The binder covers a mostly helical surface of its target, a Bacillales protein containing an Immunity protein 30 domain. The surface is rich in acidic side chains, with hydrophobic patches between them and loops at the edges.

Target sequence: MNLEEIENLPDVLPTETLALMFQNVLNEFDIGKIEEKDFLLILSQLTDRQVMTYELLESEVRDGTDKALCRLWNTDSYDDVDIILSIVVNLGLKNCFQKIKDSINQDRDIDELILKEIIDTIDEVGENISNPYHGLEGFK

Starting binder, a 94-residue miniprotein: MDPRERLRAKADRIRETLETQDLSPGNREAVRRAYDLIAEAADRGRELVRSGEITLDEALLRILEAKRLYERAVGEPLPGRQSHARLAAFFQAP

Every structure and change in binding here is a computational prediction, not an observation. Each variant swaps binder residues in the current lead, which begins as the starting design.

## Position 82

Binder Q82, in a loop, makes a backbone hydrogen bond to target N90. Is binding gained or reduced with Q to V at position 82?

Reduced, the model predicts. Valine makes no lasting target contact. Since the lost bond involves backbone, the branched side chain may act by reshaping the loop.

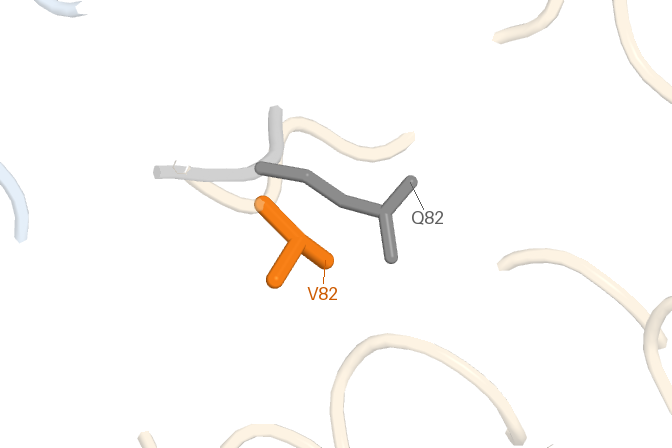
Q to V at position 82, with the old side chain gray and the new one orange; target residues, blue in these close-ups, are too distant to appear here. Dashes in these pictures mark polar contacts in a single prediction; the discussion ignores those that don't recur across predictions.

## Positions 68 and 92

Binder R68, on helix 3, forms a salt bridge with target D11 near the like-charged target R49. Binder Q92, on helix 4, grazes target L136 and E137. Does R to K at position 68, with Q to E at position 92, tighten binding?

No, predicted binding is essentially unchanged. Lysine keeps the charge and the bridge, while glutamate rests against target F139.

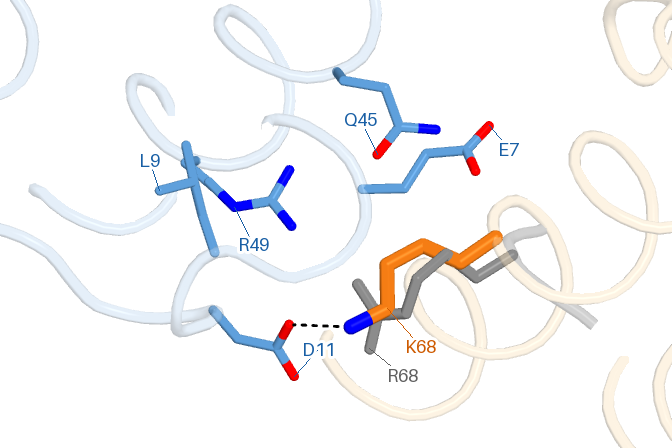
R to K at position 68, with target E7, D11, Q45 and R49.

## Positions 1 and 88

Binder M1 brushes target E124, and binder A88, on helix 4, sits against target L136. Would M to L at position 1, with A to L at position 88, bind better or worse?

About the same, by prediction. Position 1 remains peripheral, and L88 reaches target Y54 as well as L136 without apparent benefit.

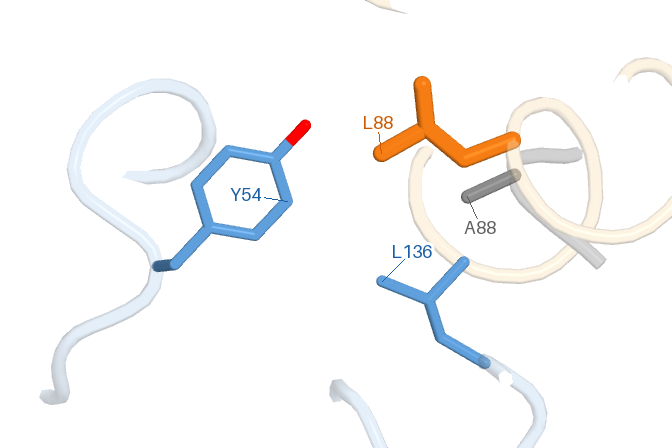
A to L at position 88, with target Y54 and L136.

## Position 85

Binder A85, on helix 4, touches target Y133. Would you expect A to S at position 85 to help engage the target?

No, modelled engagement seems unaffected. Serine hydrogen-bonds to the backbone of target G135, apparently an even trade between small side chains.

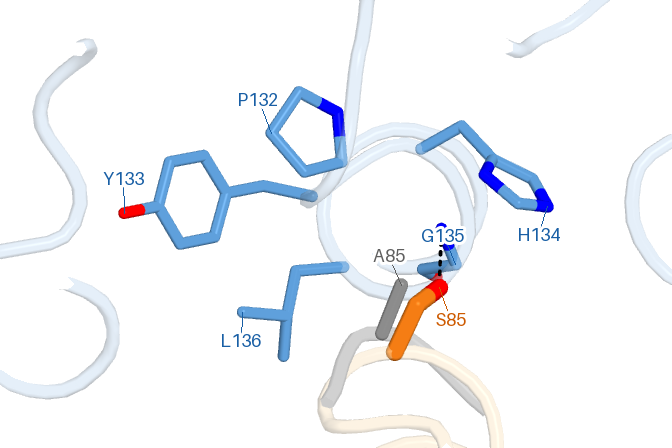
A to S at position 85, with the target loop from P132 to L136.

## Position 68

Binder R68 pairs with target D11, close to target R49. Which way does affinity move with R to E at position 68?

Downward, in the prediction. Glutamate bridges to R49 but puts a negative charge beside D11, and binder L61 loses contact with D11. Complementing the aspartate seems to matter more than complementing the arginine.

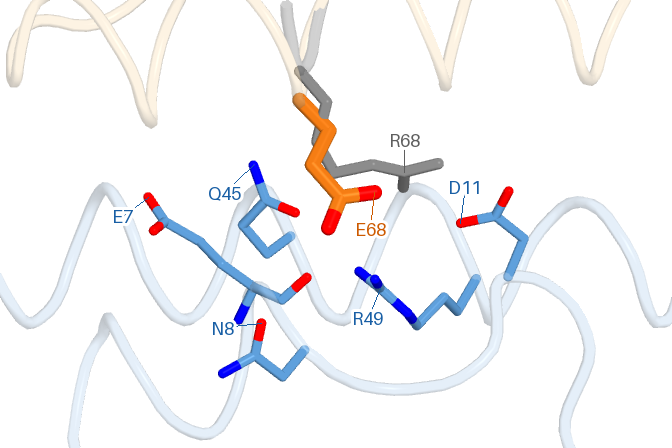
R to E at position 68, with target E7, D11 and R49.

## Positions 60 and 61

On helix 3, binder L60 and L61 both lie against target M52, and L61 also touches target D11. Would L to V at position 60, with L to K at position 61, make a stronger or weaker candidate?

Weaker, the model suggests. Both still touch M52, but lysine loses D11 despite its opposite charge. Poorer hydrophobic cover of the methionine is a plausible cause, though either swap could be responsible.

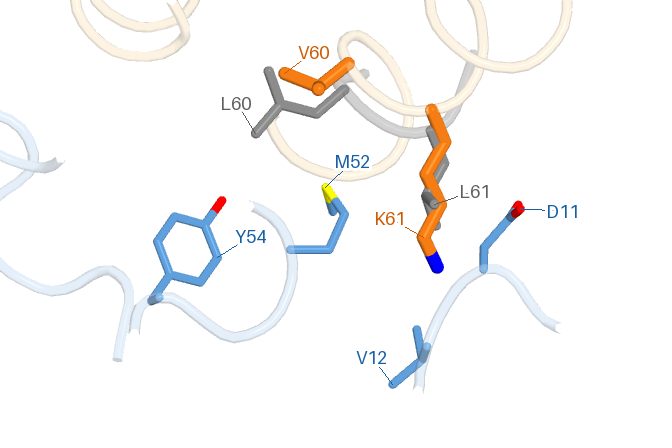
L to V at position 60 and L to K at position 61, with target D11, M52 and Y54.

## Position 72

Binder R72, on helix 3, forms a salt bridge with target E7. Is binding gained or reduced with R to K at position 72?

Neither, according to the model. Lysine only skims target E7 and N8, so this bridge seems dispensable, at least while the positive charge remains.

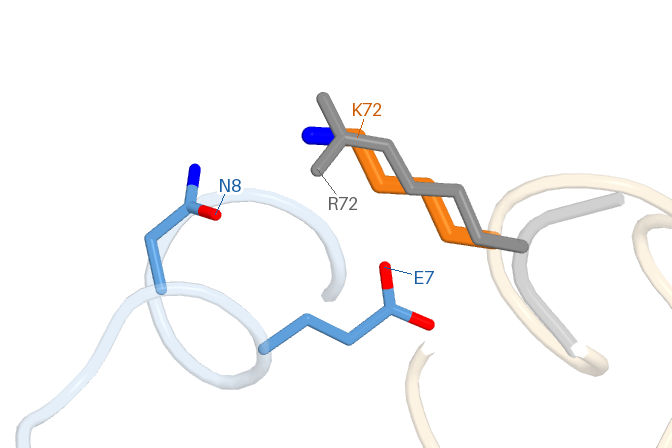
R to K at position 72, with target E7 and N8.

## Back to position 68

Binder R68 bridges to target D11. Does R to K at position 68, on its own, bind more tightly?

No, computed binding holds steady. The bridge survives, suggesting that either positive side chain serves here.

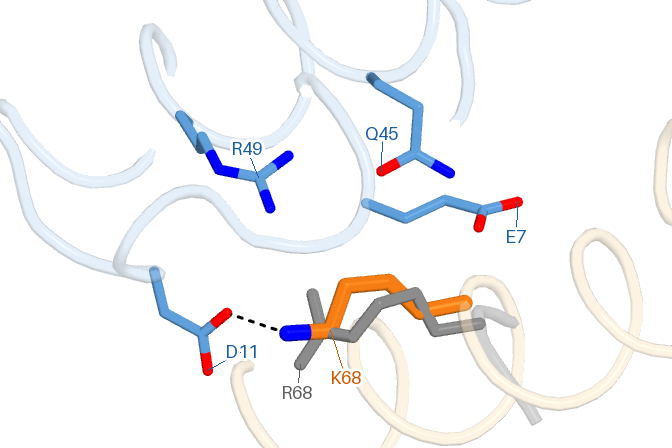
R to K at position 68, with target E7, D11, Q45 and R49.

## Position 60

Binder L60 leans on target M52. Would L to R at position 60 bind better or worse?

About the same, the model says. Arginine keeps M52, lies against target Y54, and hydrogen-bonds to Y54 and the backbone of target V51. Its long hydrocarbon stem may stand in for leucine.

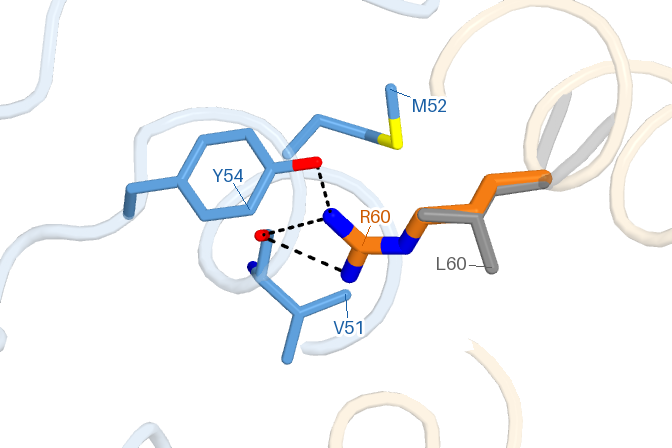
L to R at position 60, with target V51, M52 and Y54.

## Position 79

Binder P79, in the loop after helix 3, hardly reaches target D82. Would you expect P to R at position 79 to help?

Yes, it is predicted to help. Arginine lies against target Y78 and forms a salt bridge with target D79, probably putting an underused position to work on an acidic patch. This variant becomes the current lead.

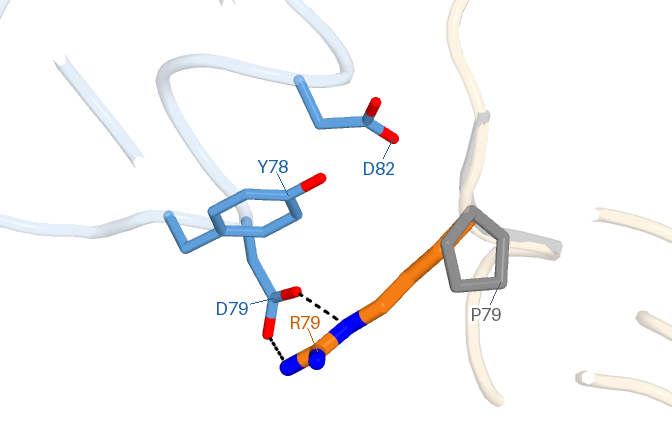
P to R at position 79, with target Y78, D79 and D82.

## Position 71

Binder E71, on helix 3, hydrogen-bonds to target Q45. Which way does affinity move with E to R at position 71?

Upward, by the model's estimate. Arginine contacts target L3 and forms a salt bridge with target E7. Removing a negative charge near the target's acidic first helix may matter more than the bridge itself. The swap joins R79 in the current lead.

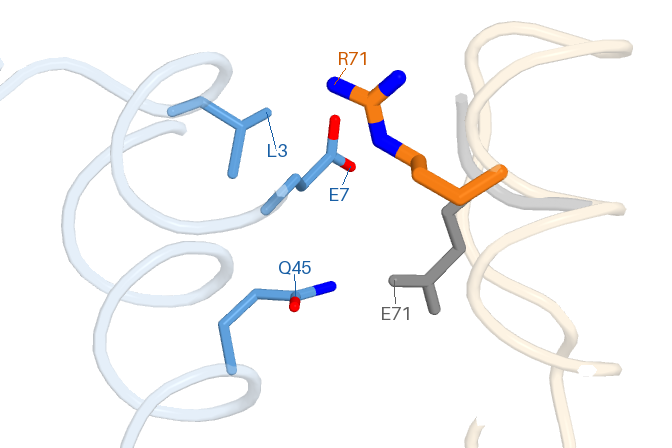
E to R at position 71, with target L3, E7 and Q45.

## Positions 64 and 81

Binder L64, on helix 3, touches target D48 and M52. Binder R81, in the loop, contacts target L85, S86 and T121, bridges to E124, and makes a backbone hydrogen bond to D82. Would L to F at position 64, with R to E at position 81, make a stronger or weaker candidate?

Stronger, the prediction says, and both swaps enter the current lead. Phenylalanine adds target V51 to leucine's contacts, perhaps filling the hydrophobic patch better. Glutamate keeps the backbone bond and lies against D82 and S86, but loses arginine's other partners. Its contacts offer no clear explanation, and neither swap can be credited alone.

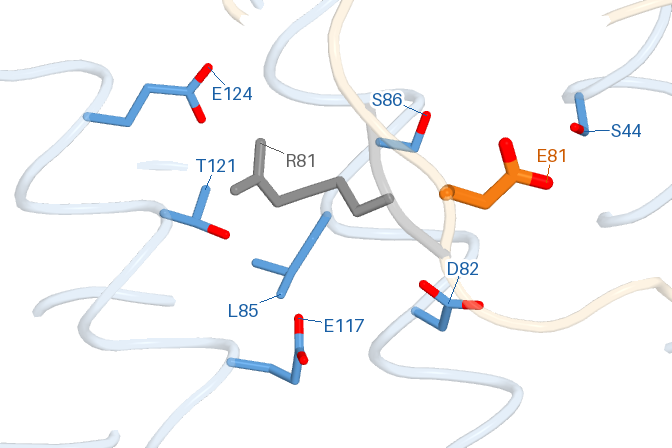
R to E at position 81, with target D82, L85, S86, T121 and E124.

## Position 61

Binder L61 sits against target D11 and M52. Is binding gained or reduced with L to I at position 61?

Neither, as modelled. Isoleucine keeps both contacts, so similar hydrophobic bulk seems sufficient.

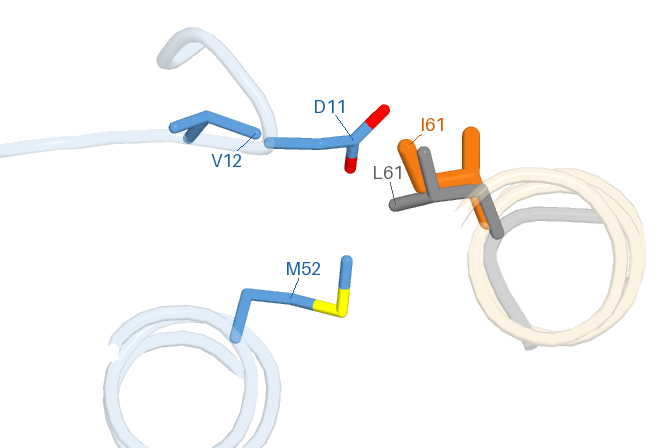
L to I at position 61, with target D11, V12 and M52.

## Back to position 71

Binder R71 touches target L3 and bridges to target E7. Does R to V at position 71 bind more tightly?

No, predicted binding is much the same. Valine gives up both partners and settles against target L41, so the salt bridge appears replaceable.

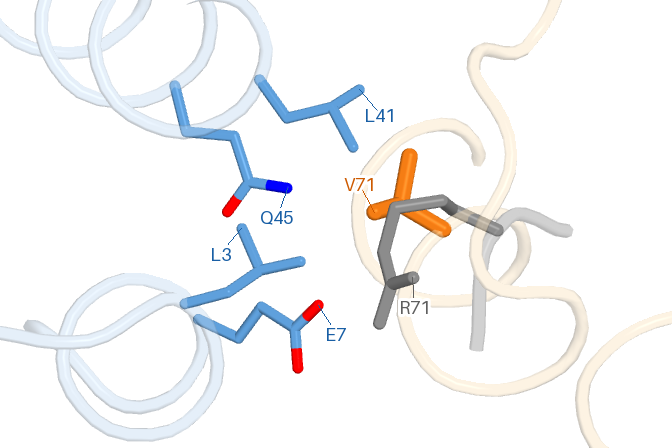
R to V at position 71, with target L3, E7, L41 and Q45.

## Positions 81 and 85

Binder E81 lies against target D82 and S86, and binder A85 now touches target H134. Would E to Q at position 81, with A to I at position 85, bind better or worse?

Worse, the model predicts. Glutamine keeps D82 and trades S86 for target I83. Isoleucine reaches target V51, N90, P132, Y133 and L136, while binder F64 loses V51 and binder H84 loses L136. The larger residue may crowd its neighbors, though the swaps cannot be separated.

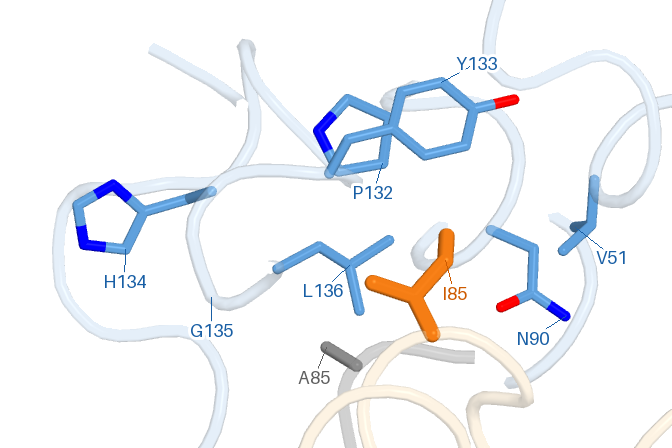
A to I at position 85, with target V51, N90, P132, Y133 and L136.

## Positions 57 and 81

Binder D57, on helix 3, contacts target M52 and Y54 and hydrogen-bonds to Y54. Binder E81 meets target D82 and S86. Would you expect D to S at position 57, with E to N at position 81, to help?

No, it is expected to hinder engagement. Serine keeps only the hydrogen bond. Asparagine retains the backbone bond to D82, touches target L85 and S86, and hydrogen-bonds to target E117. Lost packing at 57 could explain the decline, but so could replacing E81.

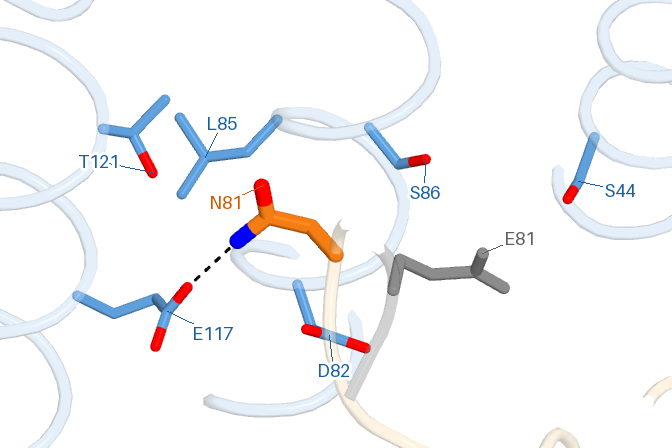
E to N at position 81, with target D82, L85, S86 and E117.

## Positions 61 and 68

Binder L61 touches target D11 and M52, while binder R68 bridges to D11 and contacts target E7 and Q45. Which way does affinity move with L to A at position 61 and R to K at position 68?

Sharply downward, in the prediction. Alanine loses M52 and scarcely reaches D11, and binder F64 slips off target V51. Lysine keeps its bridge and was neutral alone in an earlier lead, so missing bulk at 61 is the likelier cause.

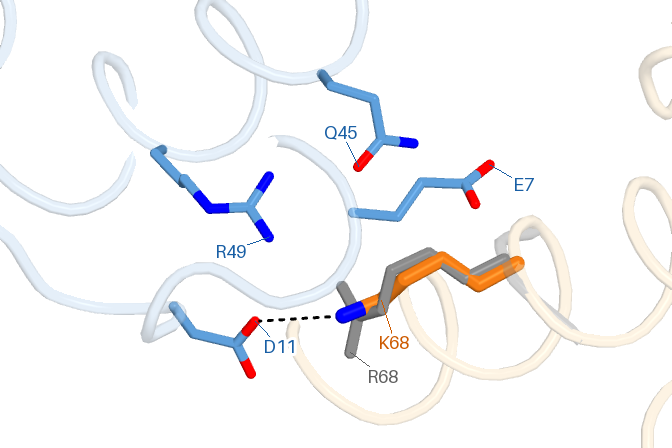
R to K at position 68, with target E7, D11, Q45 and R49.

## Another swap at position 71

Binder R71 contacts target L3 and pairs with target E7. Would R to W at position 71 make a stronger or weaker candidate?

Weaker, as computed. Tryptophan touches both residues without a salt bridge. Since valine does without that bridge too, the large, rigid ring may simply fit poorly.

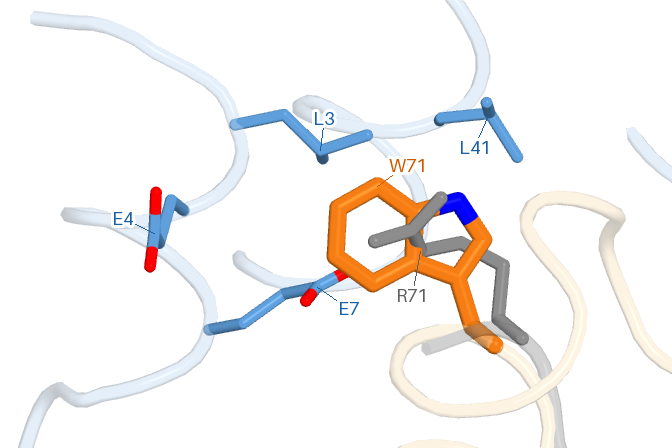
R to W at position 71, with target L3, E4, E7 and L41.

## What this target wants

The best design carries F64, R71, R79 and E81, and is predicted to bind far better than the start, with a confidently modelled interface.

Final sequence: MDPRERLRAKADRIRETLETQDLSPGNREAVRRAYDLIAEAADRGRELVRSGEITLDEALLRIFEAKRLYRRAVGEPLRGEQSHARLAAFFQAP

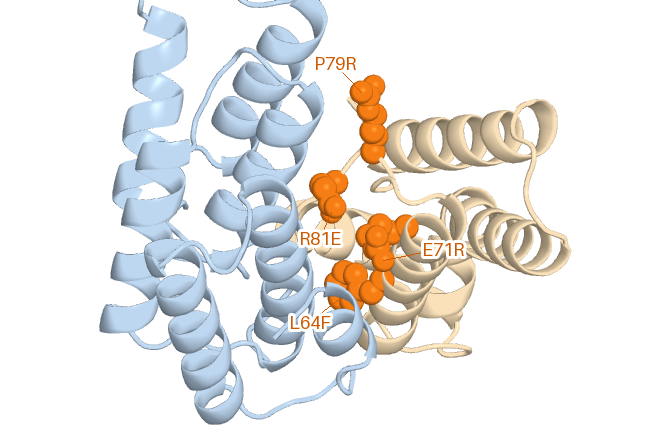
The final complex, with the target pale blue, the binder pale orange, and changed side chains as orange spheres.

The predictions favor hydrophobic bulk from binder helix 3 around target V51 and M52: leucine or isoleucine at 61, and phenylalanine at 64, whose benefit appears only together with E81. Position 60 accepts leucine or arginine. Around this core, they favor arginine or lysine at 68 for target D11, arginine at 79 for target Y78 and D79, and arginine or valine at 71.

They disfavor glutamate at 68, glutamate or tryptophan at 71, valine at 82, and probably alanine at 61. More tentatively, since the evidence comes from paired swaps, they favor keeping D57, E81 and a small residue at 85, and avoiding lysine at 61.